Our target is a GntR family transcriptional regulator from Deinococcus, and the chain we are looking at may be just one domain of it. The site is a mostly helical surface, where small and hydrophobic side chains lie among charged ones.

Here is the target: MKGGFPLLQPIASARVVDVVRDQLRSAILAGELAPGSRLSVPELARQLGVSRSPVREAVLLLVGEGLAVEQSRRGVEVARLELSDVLELYELRIALESVAARSAAERMSGSDLAALRGVLDAQGAAAVGDAGSFRELDLRFHEIVTQTCGNARLARHAAMLAREMRLARPLMVGEPWHLRQSHEEHRTIERALRQRDGPAAENAMREHLSRVSQSVRNRHSPKP

And here is the starting design, a 64-residue minibinder with three helices: ELSEEEELSLKKAKEFLKLLQKFKNKGNEEGINKLFEIYAKHADPSSDYDEFKKELQELFDKHQ

Co-folded model of the target and the binder:
């Protein structure tokens, strides 16, 4: 008996699964596979010229990433977030990222702060009307904070939330005035981090995420 | 009036945004991640701007 796991077999289709998953992910992120559209394994296999098994596995990996959803009678669909989903995501982000900002204030290196400042500069340039680039930079701003806070579990959970936040774009407020306000709030967070003021960084992050969440709610709530 | 550091930082941001938009429009997640790595590497105001542009061009050529 050979050591380790004698019943394990080589992963013959692992590379194909990764290629299929990457193609589907790119199509979802580019908008070529619309939110709510069906991810038919037979159709995708035919279109991609591969067997169904690696396609099924790739689709399930996308479900694990939050980019697709299993529906009991409709199969797997590209994820579509409702207002309530986005608000729930913000509740988690407020709790996790506020704590992360407090800890990051004590732990960020000079090069981490420089990277954060670079993101802010690019955000300032994008705030005048490039909401798509602003969104990517927003995700990176928050990622730097969570990745430098010293809590690896927090960082992993924040990364999953960030992936889901990519699907929230249709619900987000994207007007230049809103982007400029978010940018100013990021500058307040950065200032607290640069000053090594944990309580100020925590409060600034909480206030920022709370304001954005309320803006999303207000944008989509019925008026009395 | 912008300082020399502020002008250089703005130039880097504009170059970065041009590539970010291209990769984002194609859903090229690997390209976006590599782009951010390069941008972070050159975040220090004392970094060599010509080396920054060279690395961006190499990334763009690789992902044509």
């Amino acid at each position: 008996m050979k050591g380790g796991f004698p019943l394990l077999q080589p992963i013959a289709s692992a590379r194909v699964v990764d290629v299929v998953r990457d193609q589907l992910r790119s199509a979802i992120l580019a908008g070529e596979l619309a939110p709510g559209s069906r991810l038919s394994v037979p159709e995708l296999a035919r279109q991609l010229g591969v067997s169904r098994s690696p396609v099924r596995e790739a689709v399930l990996l996308l479900v694990g990433e939050g980019l697709a959803v299993e529906q009991s009678r409709r199969g797997v669909e590209v994820a579509r977030l409702e207002l309530s989903d986005v608000l729930e995501l913000y509740e988690l982000r407020i709790a996790l990222e506020s704590v992360a900002a407090r800890s990051a204030a004590e732990r960020m290196s000079g090069s981490d702060l420089a990277a954060l400042r670079g993101v802010l500069d690019a955000q300032g340039a994008a705030a005048v009307g490039d909401a798509g680039s602003f969104r990517e930079l927003d995700l990176r701003f928050h990622e730097i904070v969570t990745q430098t806070c010293g809590n690896a579990r927090l960082a992993r959970h924040a990364a999953m939330l960030a992936r889901e936040m990519r699907l929230a774009r249709p619900l987000m407020v994207g007007e230049p005035w809103h982007l400029r306000q978010s940018h100013e709030e990021h500058r307040t967070i950065e200032r607290a981090l640069r000053q090594r003021d944990g309580p100020a960084a925590e409060n600034a992050m909480r206030e920022h995420l709370s304001r954005v969440s309320q803006s999303v709610r207000n944008r989509h709530s019925p008026k009395p | 009036e912008l300082s020399e550091e502020e002008e250089l930082s703005l130039k880097k941001a504009k170059e970065f945004l041009k590539l970010l938009q291209k990769f984002k429009n194609k859903g090229n997640e690997e390209g976006i991640n590599k782009l951010f790595e390069i941008y972070a590497k050159h975040a220090d105001p004392s970094s060599d701007y010509d080396e920054f542009k060279k690395e961006l061009q190499e990334l763009f050529d690789k992902h044509q």

Every structure and every shift in binding you will hear about is computed, and none has been checked by measurement.

Let's get our bearings. The binder's first helix lays Ala13, Phe16 and Leu17 around the target's Ala122, while its Leu20 and Lys24 sit by the target's Ser133. The second helix brings Phe36 to the target's Leu137 and Tyr39 to the target's Gly118. Each trial mutates the best design so far, which I'll call the reference, and is judged against it.

## Trial 1: F36W

Under F36W, predicted affinity for the target goes down sharply. In the reference, Phe36 reaches from the binder's second helix to rest against the target's Val119, Leu137 and Arg140. With tryptophan, the binder can no longer be placed on the target with confidence, so we have no new contacts to inspect. Both side chains are aromatic, but the double ring may be too large for this space. We keep phenylalanine.

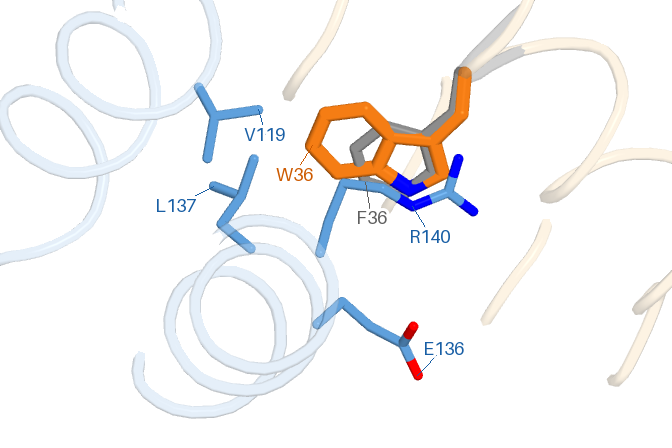
F36W overlaid on the reference pose, with the old side chain in gray, the new one in orange, and target residues Val119, Glu136, Leu137 and Arg140 in blue. Here and below, any dashes link polar atoms that lie close in one sampled model; the description keeps to bonds found in a majority of the models.

## Trial 2: E29W

All told, the E29W variant is predicted to bind about as well as the reference. Glu29, in the binder's second helix, forms a salt bridge with the target's Arg25. Tryptophan gives that up and only grazes the target's Asp22, Arg25 and Ser26. This suggests that the salt bridge is worth little, as is often true of charge pairs exposed to water. The reference stays as it is.

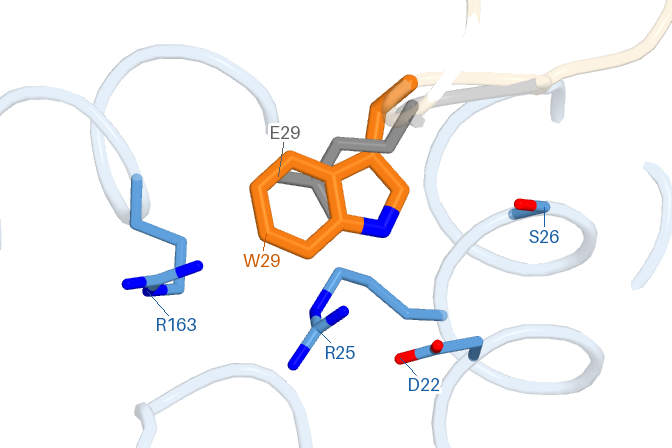
E29W with target residues Asp22, Arg25, Ser26 and Arg163.

## Trial 3: Q21R

For the modelled complex, Q21R is an affinity-enhancing change. Gln21, on the binder's first helix, makes only glancing contact with the target's Asp130 and Ser133. Arginine is longer and positively charged, and it lies against Asp130, in a target loop, and forms a salt bridge with it. Reach and complementary charge probably explain the gain. We carry Arg21 forward.

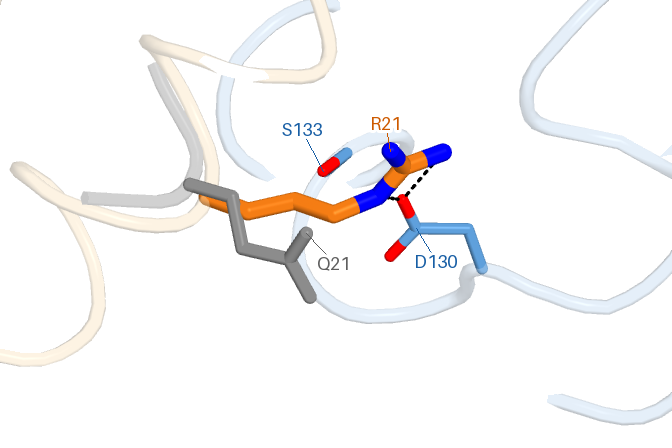
Q21R with target residues Asp130 and Ser133.

## Trial 4: G27M

Set against this new reference, G27M is predicted to be far worse. Gly27 sits in the loop after the binder's first helix, where its backbone hydrogen-bonds to the target's Ser26. The methionine variant yields no reliable arrangement of the two proteins. Glycine can adopt backbone angles that strain other residues, so the turn may depend on it. Gly27 stays.

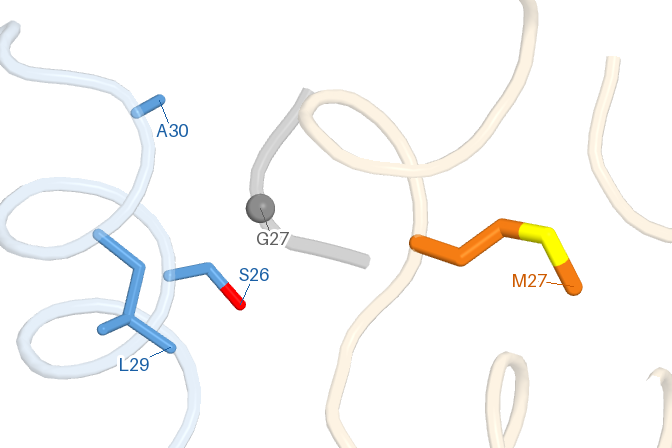
G27M overlaid on the reference pose, with target residues Ser26, Leu29 and Ala30.

## Trial 5: K14Q, E29Q and Y49F

Together, K14Q, E29Q and Y49F in the binder strengthen predicted binding. Position 14, in the first helix, and position 49, in the third, have no consistent contact with the target before or after. At position 29, glutamine trades the salt bridge to the target's Arg25 for packing against its Leu29 and a hydrogen bond to its Arg166. Meanwhile, the binder's Leu17 loses touch with the target's Ala126.

It is tempting to credit Gln29, but the mutations arrive together, and residues away from the interface can matter through the fold. All three enter the reference.

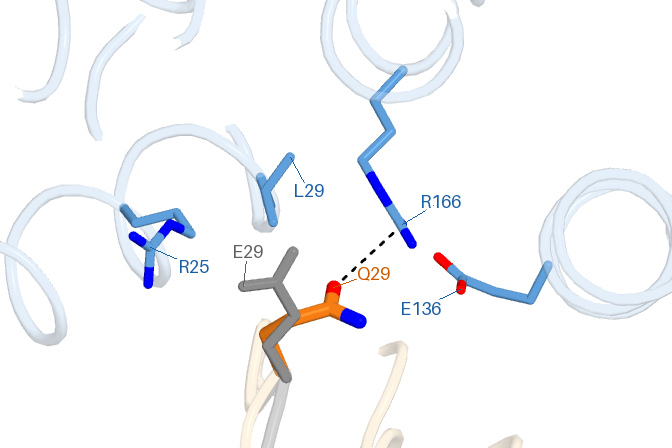
E29Q with target residues Arg25, Leu29, Glu136 and Arg166.

## Trial 6: Y39W

For Y39W, the model expects binding to fall steeply. Tyr39, on the binder's second helix, lies against the target's Gly118 and hydrogen-bonds to its backbone. Tryptophan does the same and also reaches the target's Ala122, so the local contacts don't explain the loss.

But look across at the binder's first helix. Ala13 loses its contact with the target's Asp121, and Leu17 its contact with Ala122. The larger ring may be nudging that helix out of place. We keep tyrosine.

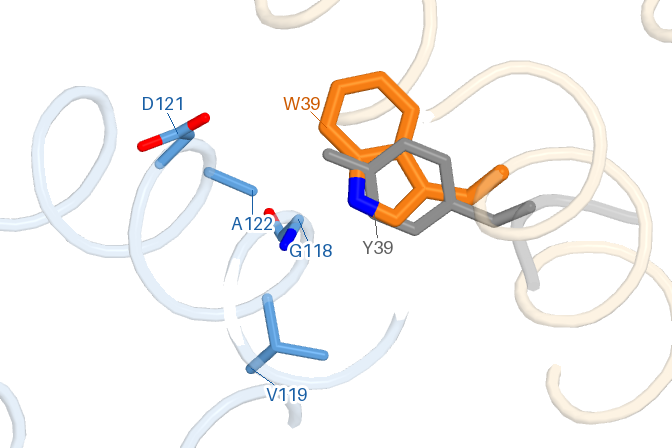
Y39W with target residues Gly118, Val119, Asp121 and Ala122.

## Trial 7: L20I

Under L20I, computed affinity goes down a long way. Leu20, in the binder's first helix, nestles against the target's Ser133, Glu136 and Leu137, whereas the isoleucine variant has no dependable placement. Notice that these side chains have the same atoms. Isoleucine branches closer to the backbone, which changes its shape and suits a helix less well, and either could matter here. Leucine stays.

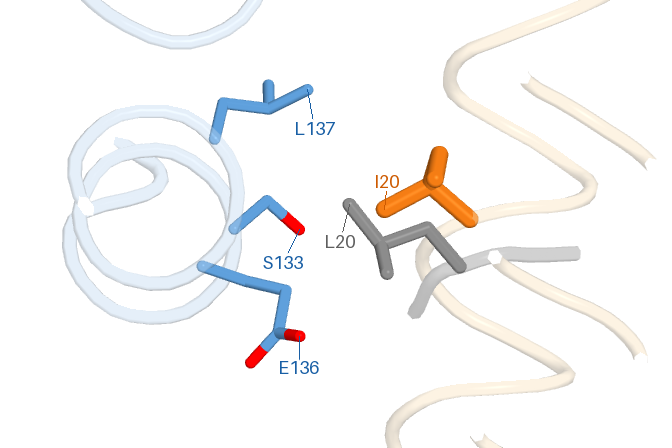
L20I with target residues Ser133, Glu136 and Leu137.

## Trial 8: A13I

All told, the A13I variant is predicted to bind much more weakly. Ala13 puts just a methyl group between the binder's first helix and the target's Asp121 and Ala122. With isoleucine, no convincing complex emerges. The likely reason is that the helices approach too closely to admit a branched side chain. We keep alanine.

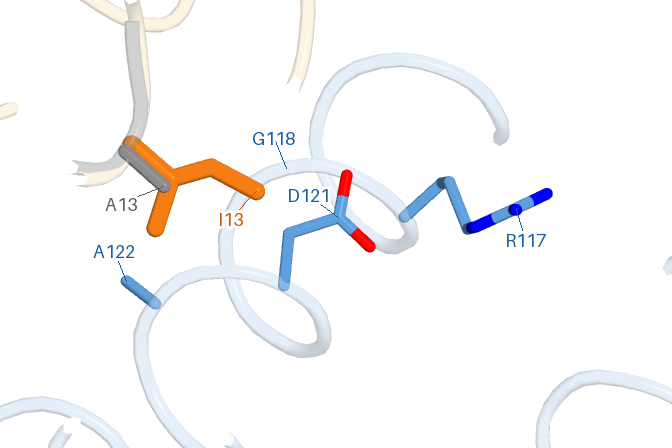
A13I overlaid on the reference pose, with target residues Arg117, Gly118, Asp121 and Ala122.

## Trial 9: R21Y

For the binder in complex with the target, R21Y is predicted to be a strongly affinity-reducing change. Arg21 ties the binder's first helix to the target's Asp130 through a salt bridge, and with tyrosine the binder's position becomes uncertain. Lost charge may not be the whole story, because neutral glutamine was accommodated here at the start. A rigid ring probably also fits poorly where a flexible chain can adjust. Arginine remains.

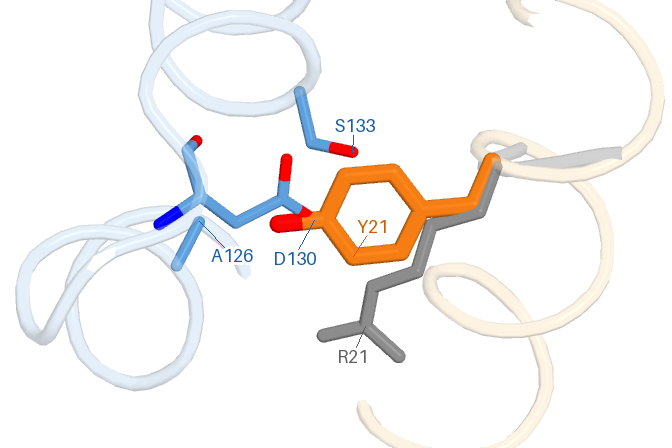
R21Y overlaid on the reference pose, with target residues Ala126, Asp130 and Ser133.

## Trial 10: L20G

Compared with the reference, L20G comes out far worse in the prediction. Glycine removes the side chain that meets the target's Ser133, Glu136 and Leu137, and it may loosen the binder's first helix too. We get no trustworthy complex. Taken with the isoleucine result, this suggests that the position needs both leucine's bulk and its shape, and Leu20 is retained.

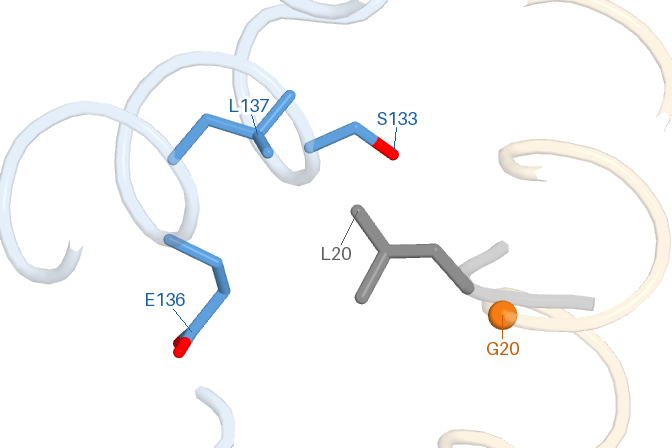
L20G with target residues Ser133, Glu136 and Leu137.

## Trial 11: Q14T, L17K and K24Q

Making Q14T, L17K and K24Q in the binder greatly weakens predicted binding. All lie in the first helix. In the reference, Gln14 has no lasting target contact, Leu17 covers the target's Ala122 and Ala125, and Lys24 lies along its Gly132 and Ser133. The variant's contacts can't be assigned with confidence.

Putting a charged lysine against alanines is a plausible cost. So is shortening residue 24, or placing threonine in a helix, and we can't separate them. None is carried forward.

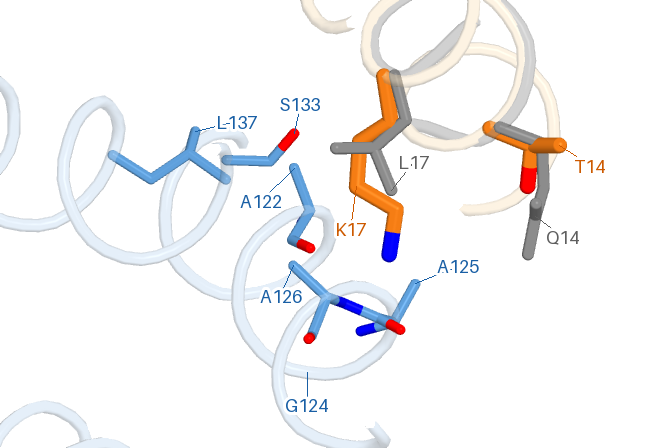
L17K and Q14T overlaid on the reference pose, with target residues including Ala122, Ala125 and Ala126.

## Trial 12: A13L

For A13L, binding is expected to fall a great deal. Alanine fits against the target's Asp121 and Ala122, but leucine leaves the binder without a well-defined position. Unlike isoleucine, leucine is very comfortable in a helix, so the two results together point toward size as the problem. Ala13 stays.

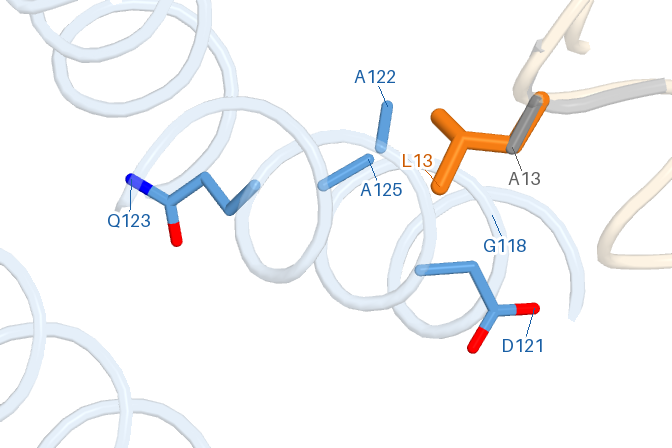
A13L overlaid on the reference pose, with target residues including Gly118, Asp121 and Ala122.

## Trial 13: E5D, L10K and F36A

Under E5D, L10K and F36A, modelled affinity drops sharply. Glu5 and Leu10, in the binder's first helix, don't consistently touch the target, while Phe36 rests on the target's Leu137 and Arg140. The variant gives no reliable bound structure. Removing the ring could leave a gap in the interface, though the other mutations might also unsettle their helix. The reference is unchanged.

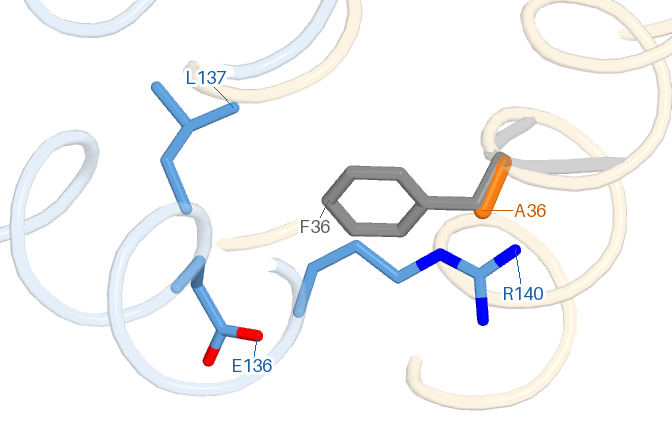
F36A overlaid on the reference pose, with target residues Glu136, Leu137 and Arg140.

## Trial 14: A13K, F16Y and A40R

All told, the variant with A13K, F16Y and A40R is predicted to bind far more weakly. In the reference, the binder's Ala13 meets the target's Asp121 and Ala122, and its Phe16 spans the target's Ala122 and Leu137. Ala40, on the binder's second helix, just brushes the target's Ala115 and Arg140.

How the variant would sit is unresolved. Each mutation adds bulk and polarity, and lysine at position 13 fits our crowding explanation, but we can't single it out. We leave all three behind.

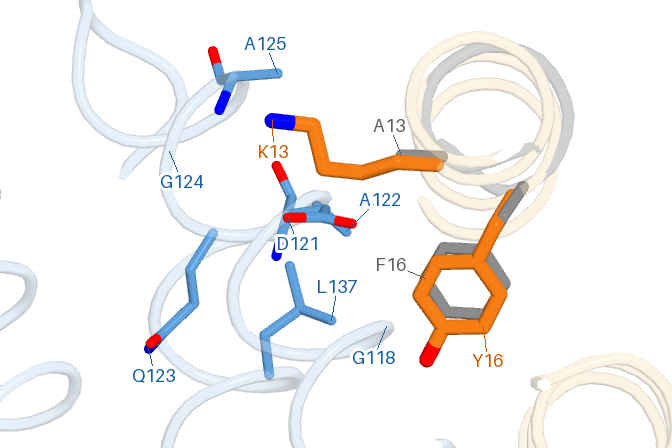
F16Y and A13K overlaid on the reference pose, with target residues including Asp121, Ala122 and Leu137.

## Trial 15: S9R

In the computed complex, S9R is an affinity-enhancing change. Ser9, on the binder's first helix, began with a hydrogen bond to the target's Asp121, but in the current reference it hardly reaches that residue. Arginine forms a salt bridge with Asp121 and lies against both it and the target's Arg117. That brings like charges close, but the salt bridge and added packing appear to outweigh the repulsion. We keep Arg9.

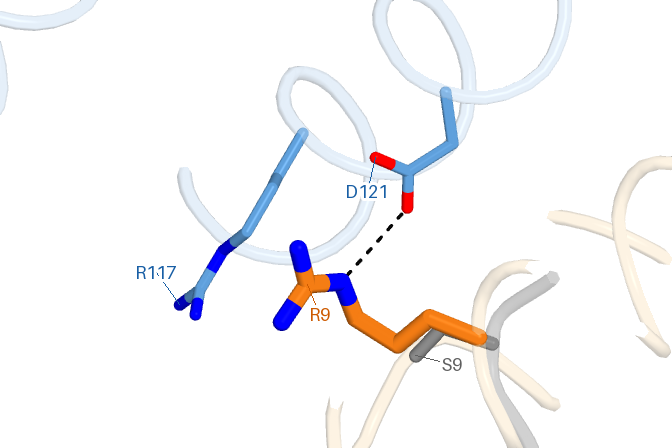
S9R with target residues Arg117 and Asp121.

## What this target wants

The best design overall carries S9R, K14Q, Q21R, E29Q and Y49F. It is predicted to bind far better than the start, and its interface is modelled with confidence.

Here is its sequence: ELSEEEELRLKKAQEFLKLLRKFKNKGNQEGINKLFEIYAKHADPSSDFDEFKKELQELFDKHQ

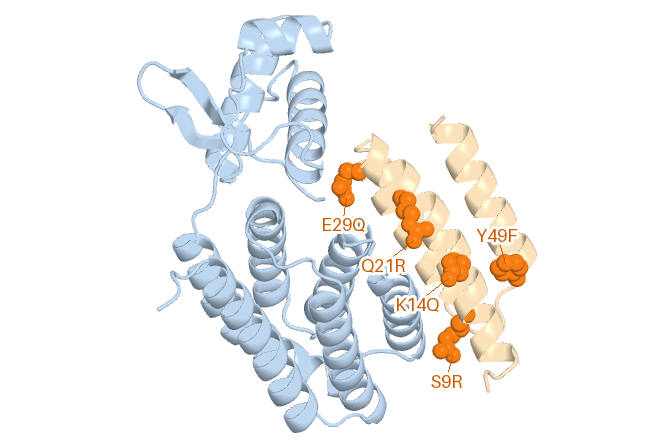
The whole final complex, with the target in pale blue, the binder in pale orange, and side chains that differ from the start as orange spheres.

So what should you take away? The predictions favor a closely fitted hydrophobic centre. On the binder, that means a small alanine at 13, leucine at 20, phenylalanine at 36 and tyrosine at 39, with glycine kept in the loop at 27. Phe16, Leu17 and Lys24 also carry the interface, although they were changed only in combination, so their individual needs are less certain.

Around that centre, the predictions favor long, positive side chains that reach the target's aspartates: Arg9 for Asp121, and Arg21 for Asp130. Binder position 29 seems more tolerant. Its glutamine ends up against the target's Ser26, so I wouldn't design around the earlier hydrogen bond to Arg166.

What they disfavor is bulk at binder position 13, tryptophan at 36 or 39, tyrosine at 21, and reshaping or removing the side chain at 20. More tentatively, they also argue against stripping the ring from 36 or putting charge into the hydrophobic centre.